Researcher: The target is a RelE/ParE family toxin from a type II toxin-antitoxin system. Its sequence is: MWEVKVGKDVLKRAEKLPPANRKKLLEFIRGLYVTPFPQGFDVVPVKGKKAKKFGKRGVYRVRIGDYRLIYTVNWEDRIISLVELNPRGRAYK

The starting minibinder has 65 residues: MSSRFFEAMKYLDGSGDNAFSLLREAADEMDRISSSSSSSSSDDFYDFRELAIYAALILKRREQQ

Predicted complex (target, then binder):
């Protein structure tokens, strides 16, 4: 069984999502309690500089509409942390 | 255990309100309580289950007004 933690910035950005994307995100989060890779979602691992930003934990990305949710998986403690929610295809510093 | 979380999620999902606005408000209230009641440091991250339960209580109170 997994625990799910969420960053406050993720909540703030999710608040501004279109309704359909908000429902999709809630569905994804409910699935995370069962598995880090819920069925029906396009999850890919994050590599390179982006992964180093989040330390040694497994880093993953899922597409929610036109947004990308970045989350980390702590396999030892069984904790999933939602760390970023960003628009797809836009450069941010 | 999971029944409280499940009921909270069902309530938020069925309400038509912006669930993440309520979740963010719950996080704000948790921050306020922690700051005023003890010197315990709060994490940068929140337990989503606790947020959902608190958010459902916020919504329930608004609908009873």
């Amino acid at each position: 069984m997994w625990e799910v933690k969420v960053g406050k910035d993720v909540l703030k950005r999710a608040e501004k999502l279109p309704p359909a994307n908000r429902k999709k995100l809630l569905e994804f989060i409910r699935g995370l309690y069962v598995t880090p890779f819920p069925q029906g979602f396009d999850v890919v691992p994050v590599k390179g500089k982006k992964a180093k930003k989040f330390g040694k934990r497994g880093v993953y990305r899922v597409r929610i509409g036109d947004y990308r949710l970045i989350y980390t998986v702590n396999w030892e403690d069984r904790i999933i942390s939602l760390v970023e929610l960003n628009p797809r295809g836009r450069a941010y510093k | 255990m999971s029944s409280r979380f499940f009921e909270a999620m069902k309530y938020l999902d069925g309400s038509g309100d912006n669930a993440f606005s309520l979740l963010r408000e719950a996080a704000d209230e948790m921050d306020r309580i922690s700051s005023s009641s003890s010197s315990s440091s709060s994490d940068d991250f929140y337990d989503f289950r606790e947020l959902a339960i608190y958010a459902a209580l916020i919504l329930k109170r608004r609908e009873q007004q």

Where does it sit?

Modeller: It covers a helical face and a neighbouring strand. Binder Phe20 fills a patch lined by target Leu11, Leu25, Leu26 and Ile29, while binder Tyr46 and Phe48 form backbone hydrogen bonds with target Val6 and Val4. All structures and outcomes here are computed, not measured.

Researcher: What happens with N18Y, Y46Q and F48H in the binder?

Modeller: Predicted affinity decreases sharply, so the start is kept. Originally, Asn18 hydrogen-bonds to target Glu15 and Arg22, Tyr46 lies against target Lys8, and Phe48 covers target Val4, Val6 and Ile29. The variant cannot be placed reliably, leaving the cause unresolved.

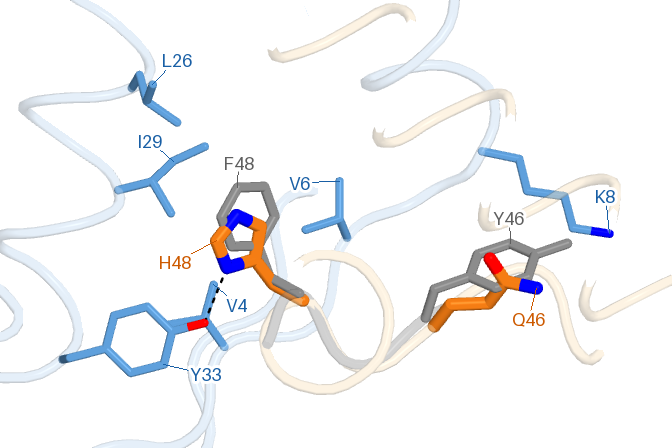
F48H and Y46Q near target Val4, Val6, Lys8 and Ile29, with old side chains gray, new ones orange and target residues blue. Here and below, any dashes link polar atoms that lie close in one sampled model; some don't hold up in repeat predictions, and the text doesn't count them.

Researcher: What about A19V, D44G and F45L?

Modeller: This variant is predicted to bind better and becomes the best design so far. Val19 rests on target Leu26, which alanine only grazed, plausibly burying more hydrophobic surface. Leu45 keeps target Lys5 and Val6 but gives up Gly7, Ser81 and Val83, while position 44 stays peripheral. No substitution can take sole credit.

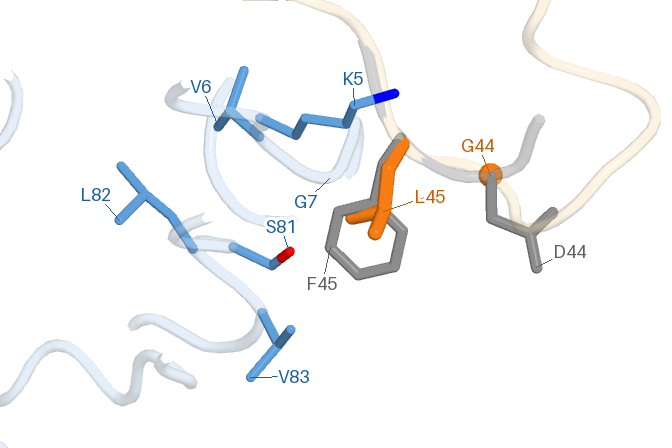
F45L and D44G beside target Lys5, Val6, Gly7, Ser81 and Val83.

Researcher: And adding R24E and R49L?

Modeller: Predicted affinity decreases, so neither stays. Arg24 forms a salt bridge with target Glu15; Glu24 puts a negative charge there, probably repelling it, and loses target Leu11. Leu49 trades packing against target Tyr33 for a backbone hydrogen bond.

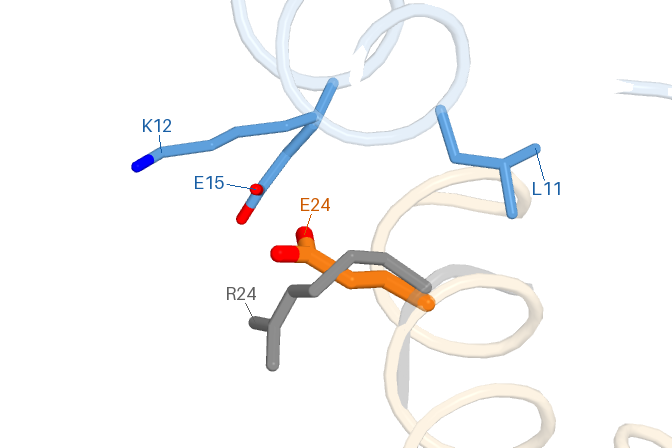
R24E beside target Leu11, Lys12 and Glu15.

Researcher: How do N18S and F48L fare?

Modeller: The variant is predicted to bind worse and is dropped. Ser18, perhaps too short, loses asparagine's hydrogen bonds to target Arg22 and the Glu15 backbone. Leu48 keeps phenylalanine's partners, but binder Val19 slips off target Leu26.

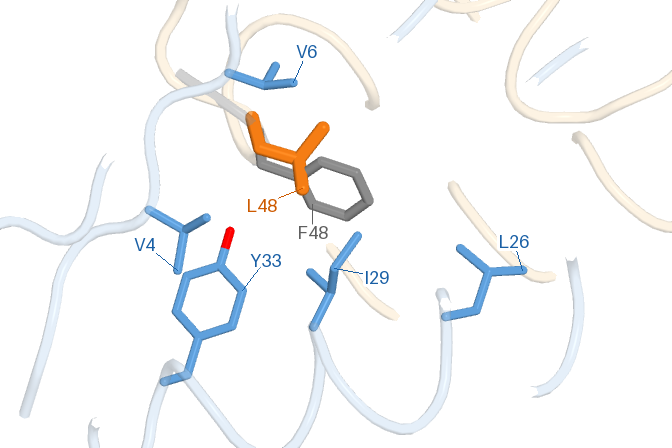
F48L near target Val4, Val6 and Ile29.

Researcher: What do D13E and S37R do?

Modeller: Predicted affinity increases, making this the best design so far. Asp13 only brushes target Leu26, whereas the longer Glu13 lies against it and forms a salt bridge with target Arg30. Binder Met9 also meets that leucine. Arg37 has no lasting target contact, so Glu13 is the likelier contributor.

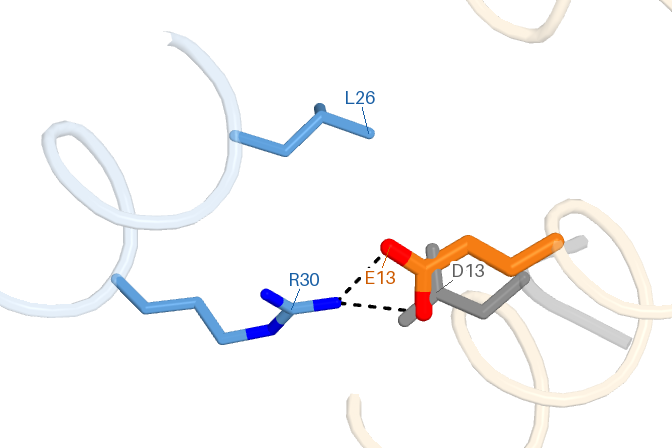
D13E beside target Leu26 and Arg30.

Researcher: What about R24E, L45F and Y46W?

Modeller: This variant is predicted to bind worse and is set aside. Glu24 again replaces the salt bridge to target Glu15 with likely repulsion. Phe45 regains its wider footprint and Trp46 preserves tyrosine's contacts, so suspicion falls on the charge reversal.

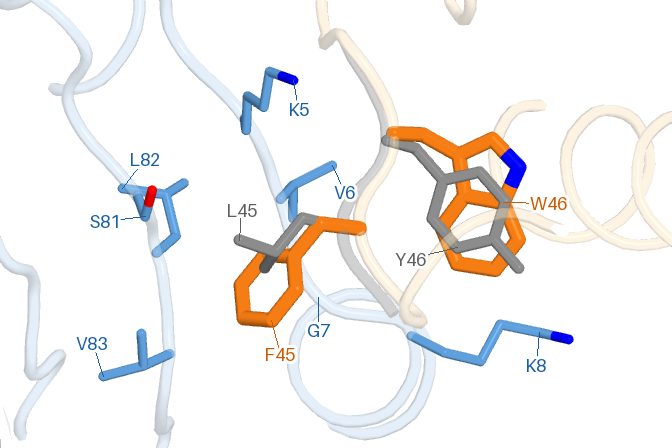
L45F and Y46W near target Lys5, Val6, Lys8 and Val83.

Researcher: And S21T with Y54V?

Modeller: Predicted affinity is about the same, so neither is adopted. Threonine, like serine, offers a hydroxyl and hydrogen-bonds to target Glu15. Neither residue at position 54 engages the target consistently.

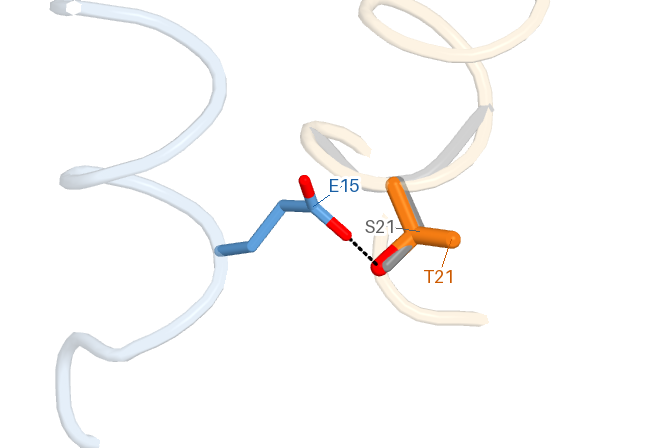
S21T beside target Glu15.

Researcher: What follows from F20H and F48V?

Modeller: Predicted affinity decreases, and both phenylalanines stay. His20 gains a hydrogen bond to the target Arg22 backbone but loses target Leu11 and Ile29, suggesting that a smaller, polar ring fills this hydrophobic patch poorly. Val48 keeps its backbone pairing but also loses target Ile29.

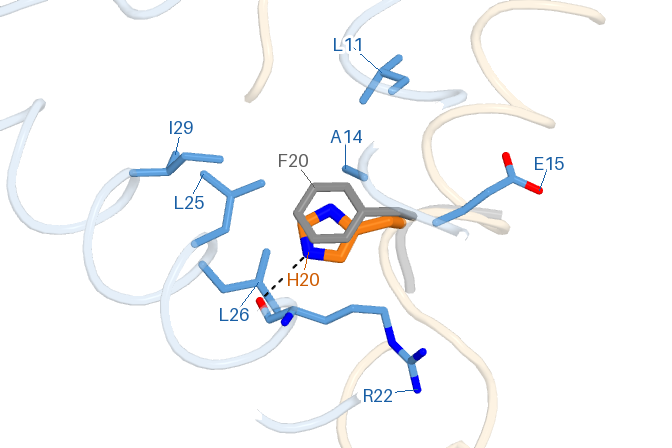
F20H among target Leu11, Arg22, Leu25, Leu26 and Ile29.

Researcher: How about F20Y, L45F and L51M?

Modeller: The combination is predicted to bind worse and is discarded. Tyr20 hydrogen-bonds to the target backbone at Arg22 and Leu26 but, like histidine, loses Leu11 and Ile29. Phe45 spreads further and Met51 reaches target Leu11, apparently without compensating.

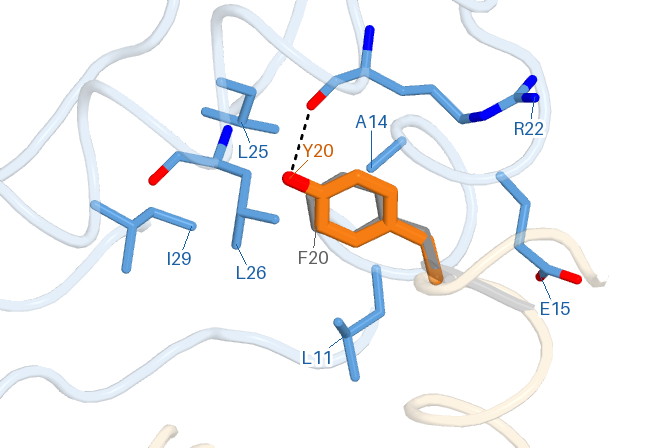
F20Y among target Leu11, Arg22, Leu26 and Ile29.

Researcher: And M1Y, N18D and S21R?

Modeller: Predicted affinity decreases, so none carries forward. Asp18 makes a salt bridge with target Arg22 but, lacking asparagine's amide donor, loses the hydrogen bond to the Glu15 backbone. Arg21 also loses serine's hydrogen bond to that glutamate. These losses may outweigh Tyr1's added contact with target Met1.

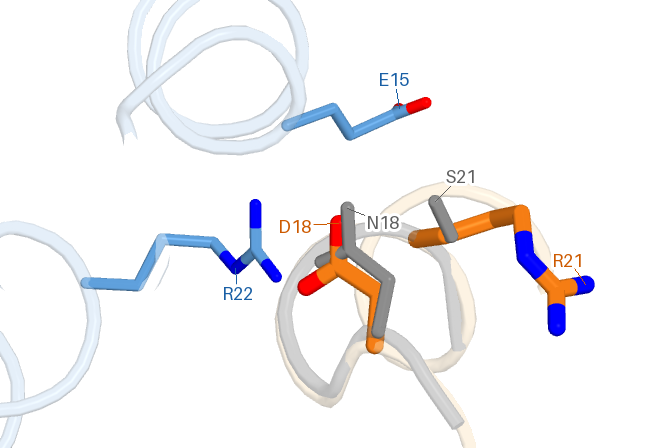
N18D and S21R beside target Glu15 and Arg22.

Researcher: What do G16K and D47N do?

Modeller: They leave predicted affinity essentially unchanged and are not retained. Asp47 sits near the like-charged target Glu3, and Asn47 hydrogen-bonds to it instead. Position 16 stays disengaged. The contacts do not explain why no benefit follows.

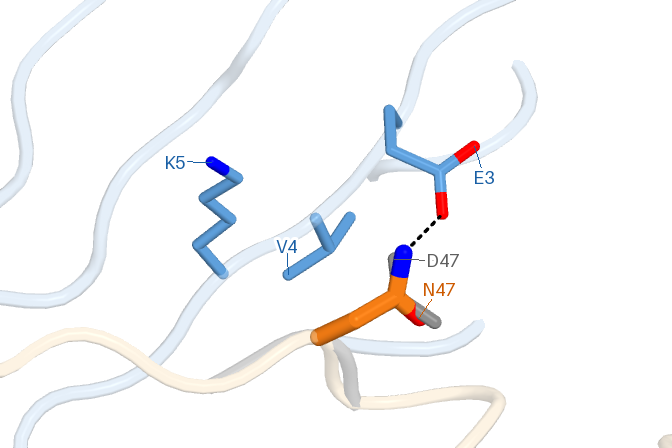
D47N near target Glu3, Val4 and Lys5.

Researcher: What about F5V, R24N and D47E?

Modeller: The variant is predicted to bind about equally well, so the best design so far stands. Asn24 replaces the salt bridge with hydrogen bonds to target Glu15 and the Leu11 backbone, suggesting that positive charge is optional here. Val5 still meets target Tyr33, and Glu47 still faces target Glu3.

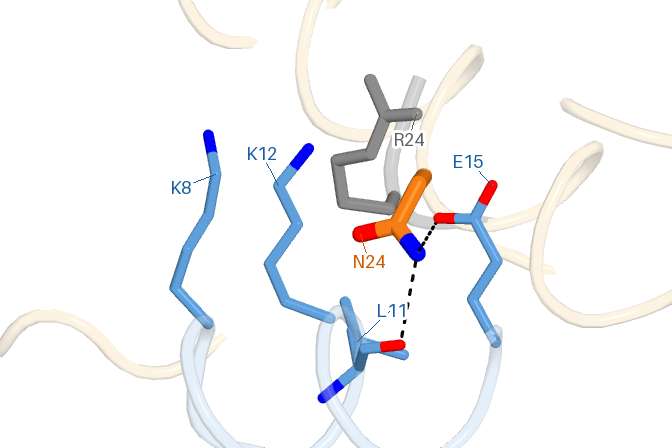
R24N near target Leu11, Lys12 and Glu15.

Researcher: And M1S with E13D?

Modeller: Predicted affinity holds roughly steady, and neither is kept. Ser1 loses target Tyr33, while Asp13 loses target Leu26 but keeps the Arg30 salt bridge. Glutamate's extra packing therefore seems dispensable, which cautions against crediting the earlier gain to length alone.

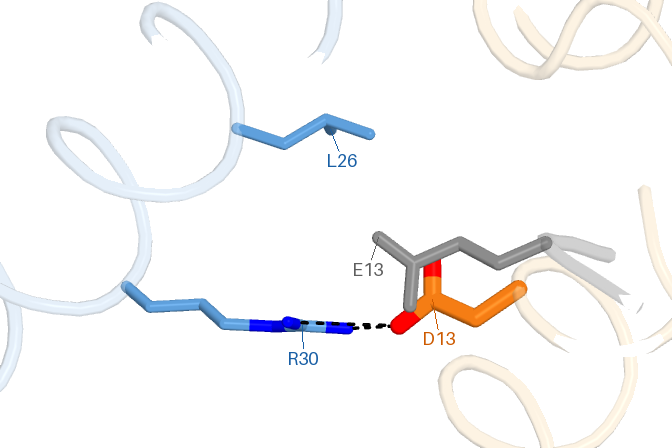
E13D beside target Leu26 and Arg30.

Researcher: How do S21D, L23A and L45K fare?

Modeller: Together they decrease predicted affinity and are dropped. Asp21 replaces a hydrogen bond to target Glu15 with probable repulsion, and Ala23 scarcely reaches target Leu11, where leucine rested. Lys45 still lies along target Lys5 and Val6. Any of the three could contribute.

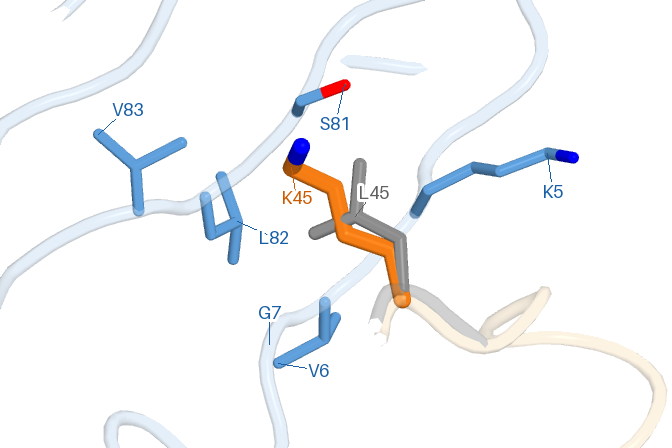
L45K near target Lys5, Val6 and Ser81.

Researcher: What about F20N, Y46E and D47Y?

Modeller: This variant is predicted to bind far worse and is rejected. Its placement is too uncertain to describe new contacts. Removing Phe20's ring from the hydrophobic patch is a plausible cause, though Tyr46's ring against target Lys8 goes too.

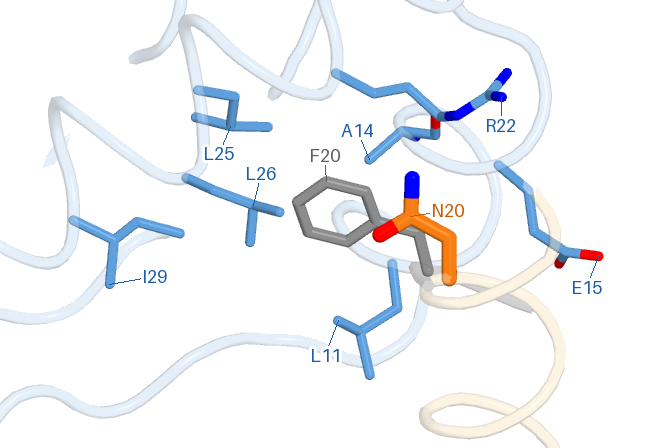
F20N, with the variant overlaid on the earlier design's pose, among target Leu11, Leu25, Leu26 and Ile29.

Researcher: And N18Y, D47M and F48V?

Modeller: Predicted affinity decreases greatly, so none is adopted. No dependable arrangement emerges. Tyrosine may disrupt Asn18's hydrogen bonds to target Glu15 and Arg22, but both variants containing N18Y also replace binder Phe48, so the effects cannot be separated.

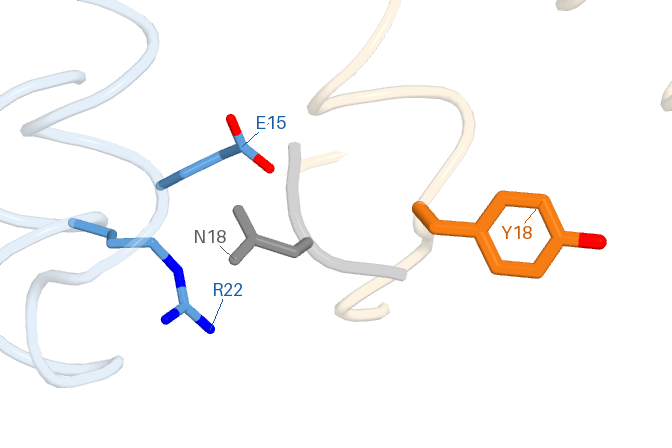
N18Y, with the variant overlaid on the earlier design's pose, beside target Glu15 and Arg22.

Researcher: Which design is best overall?

Modeller: The one carrying D13E, A19V, S37R, D44G and F45L, which is predicted to bind far better than the start, with a confidently modelled interface: MSSRFFEAMKYLEGSGDNVFSLLREAADEMDRISSSRSSSSSDGLYDFRELAIYAALILKRREQQ

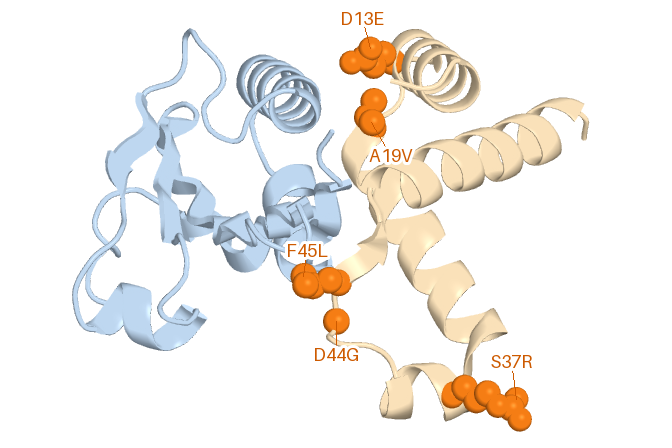
The final complex, with the target pale blue, the binder pale orange and side chains that differ from the start as orange spheres.

Researcher: What does this target want from a binder?

Modeller: The predictions favor a hydrophobic core with polar edges, though grouped substitutions make each preference an inference. Binder Phe20 fills the central patch, flanked by Val19 on target Leu26 and Leu23 on target Leu11. Binder Tyr46 and Phe48 pair with the target strand through their backbones, with phenylalanine preferred at 48 and leucine sufficient at 45.

At the binder's edges, they favor asparagine at 18, a small hydroxyl side chain at 21, arginine or a neutral hydrogen-bond donor at 24, and an acid at 13 facing target Arg30. Binder Asp28 and Asp31 pair with target Lys8, though neither is varied. The things to avoid are polar replacements for Phe20, loss of Asn18's hydrogen bonds, and negative charge at 21 or 24 beside target Glu15.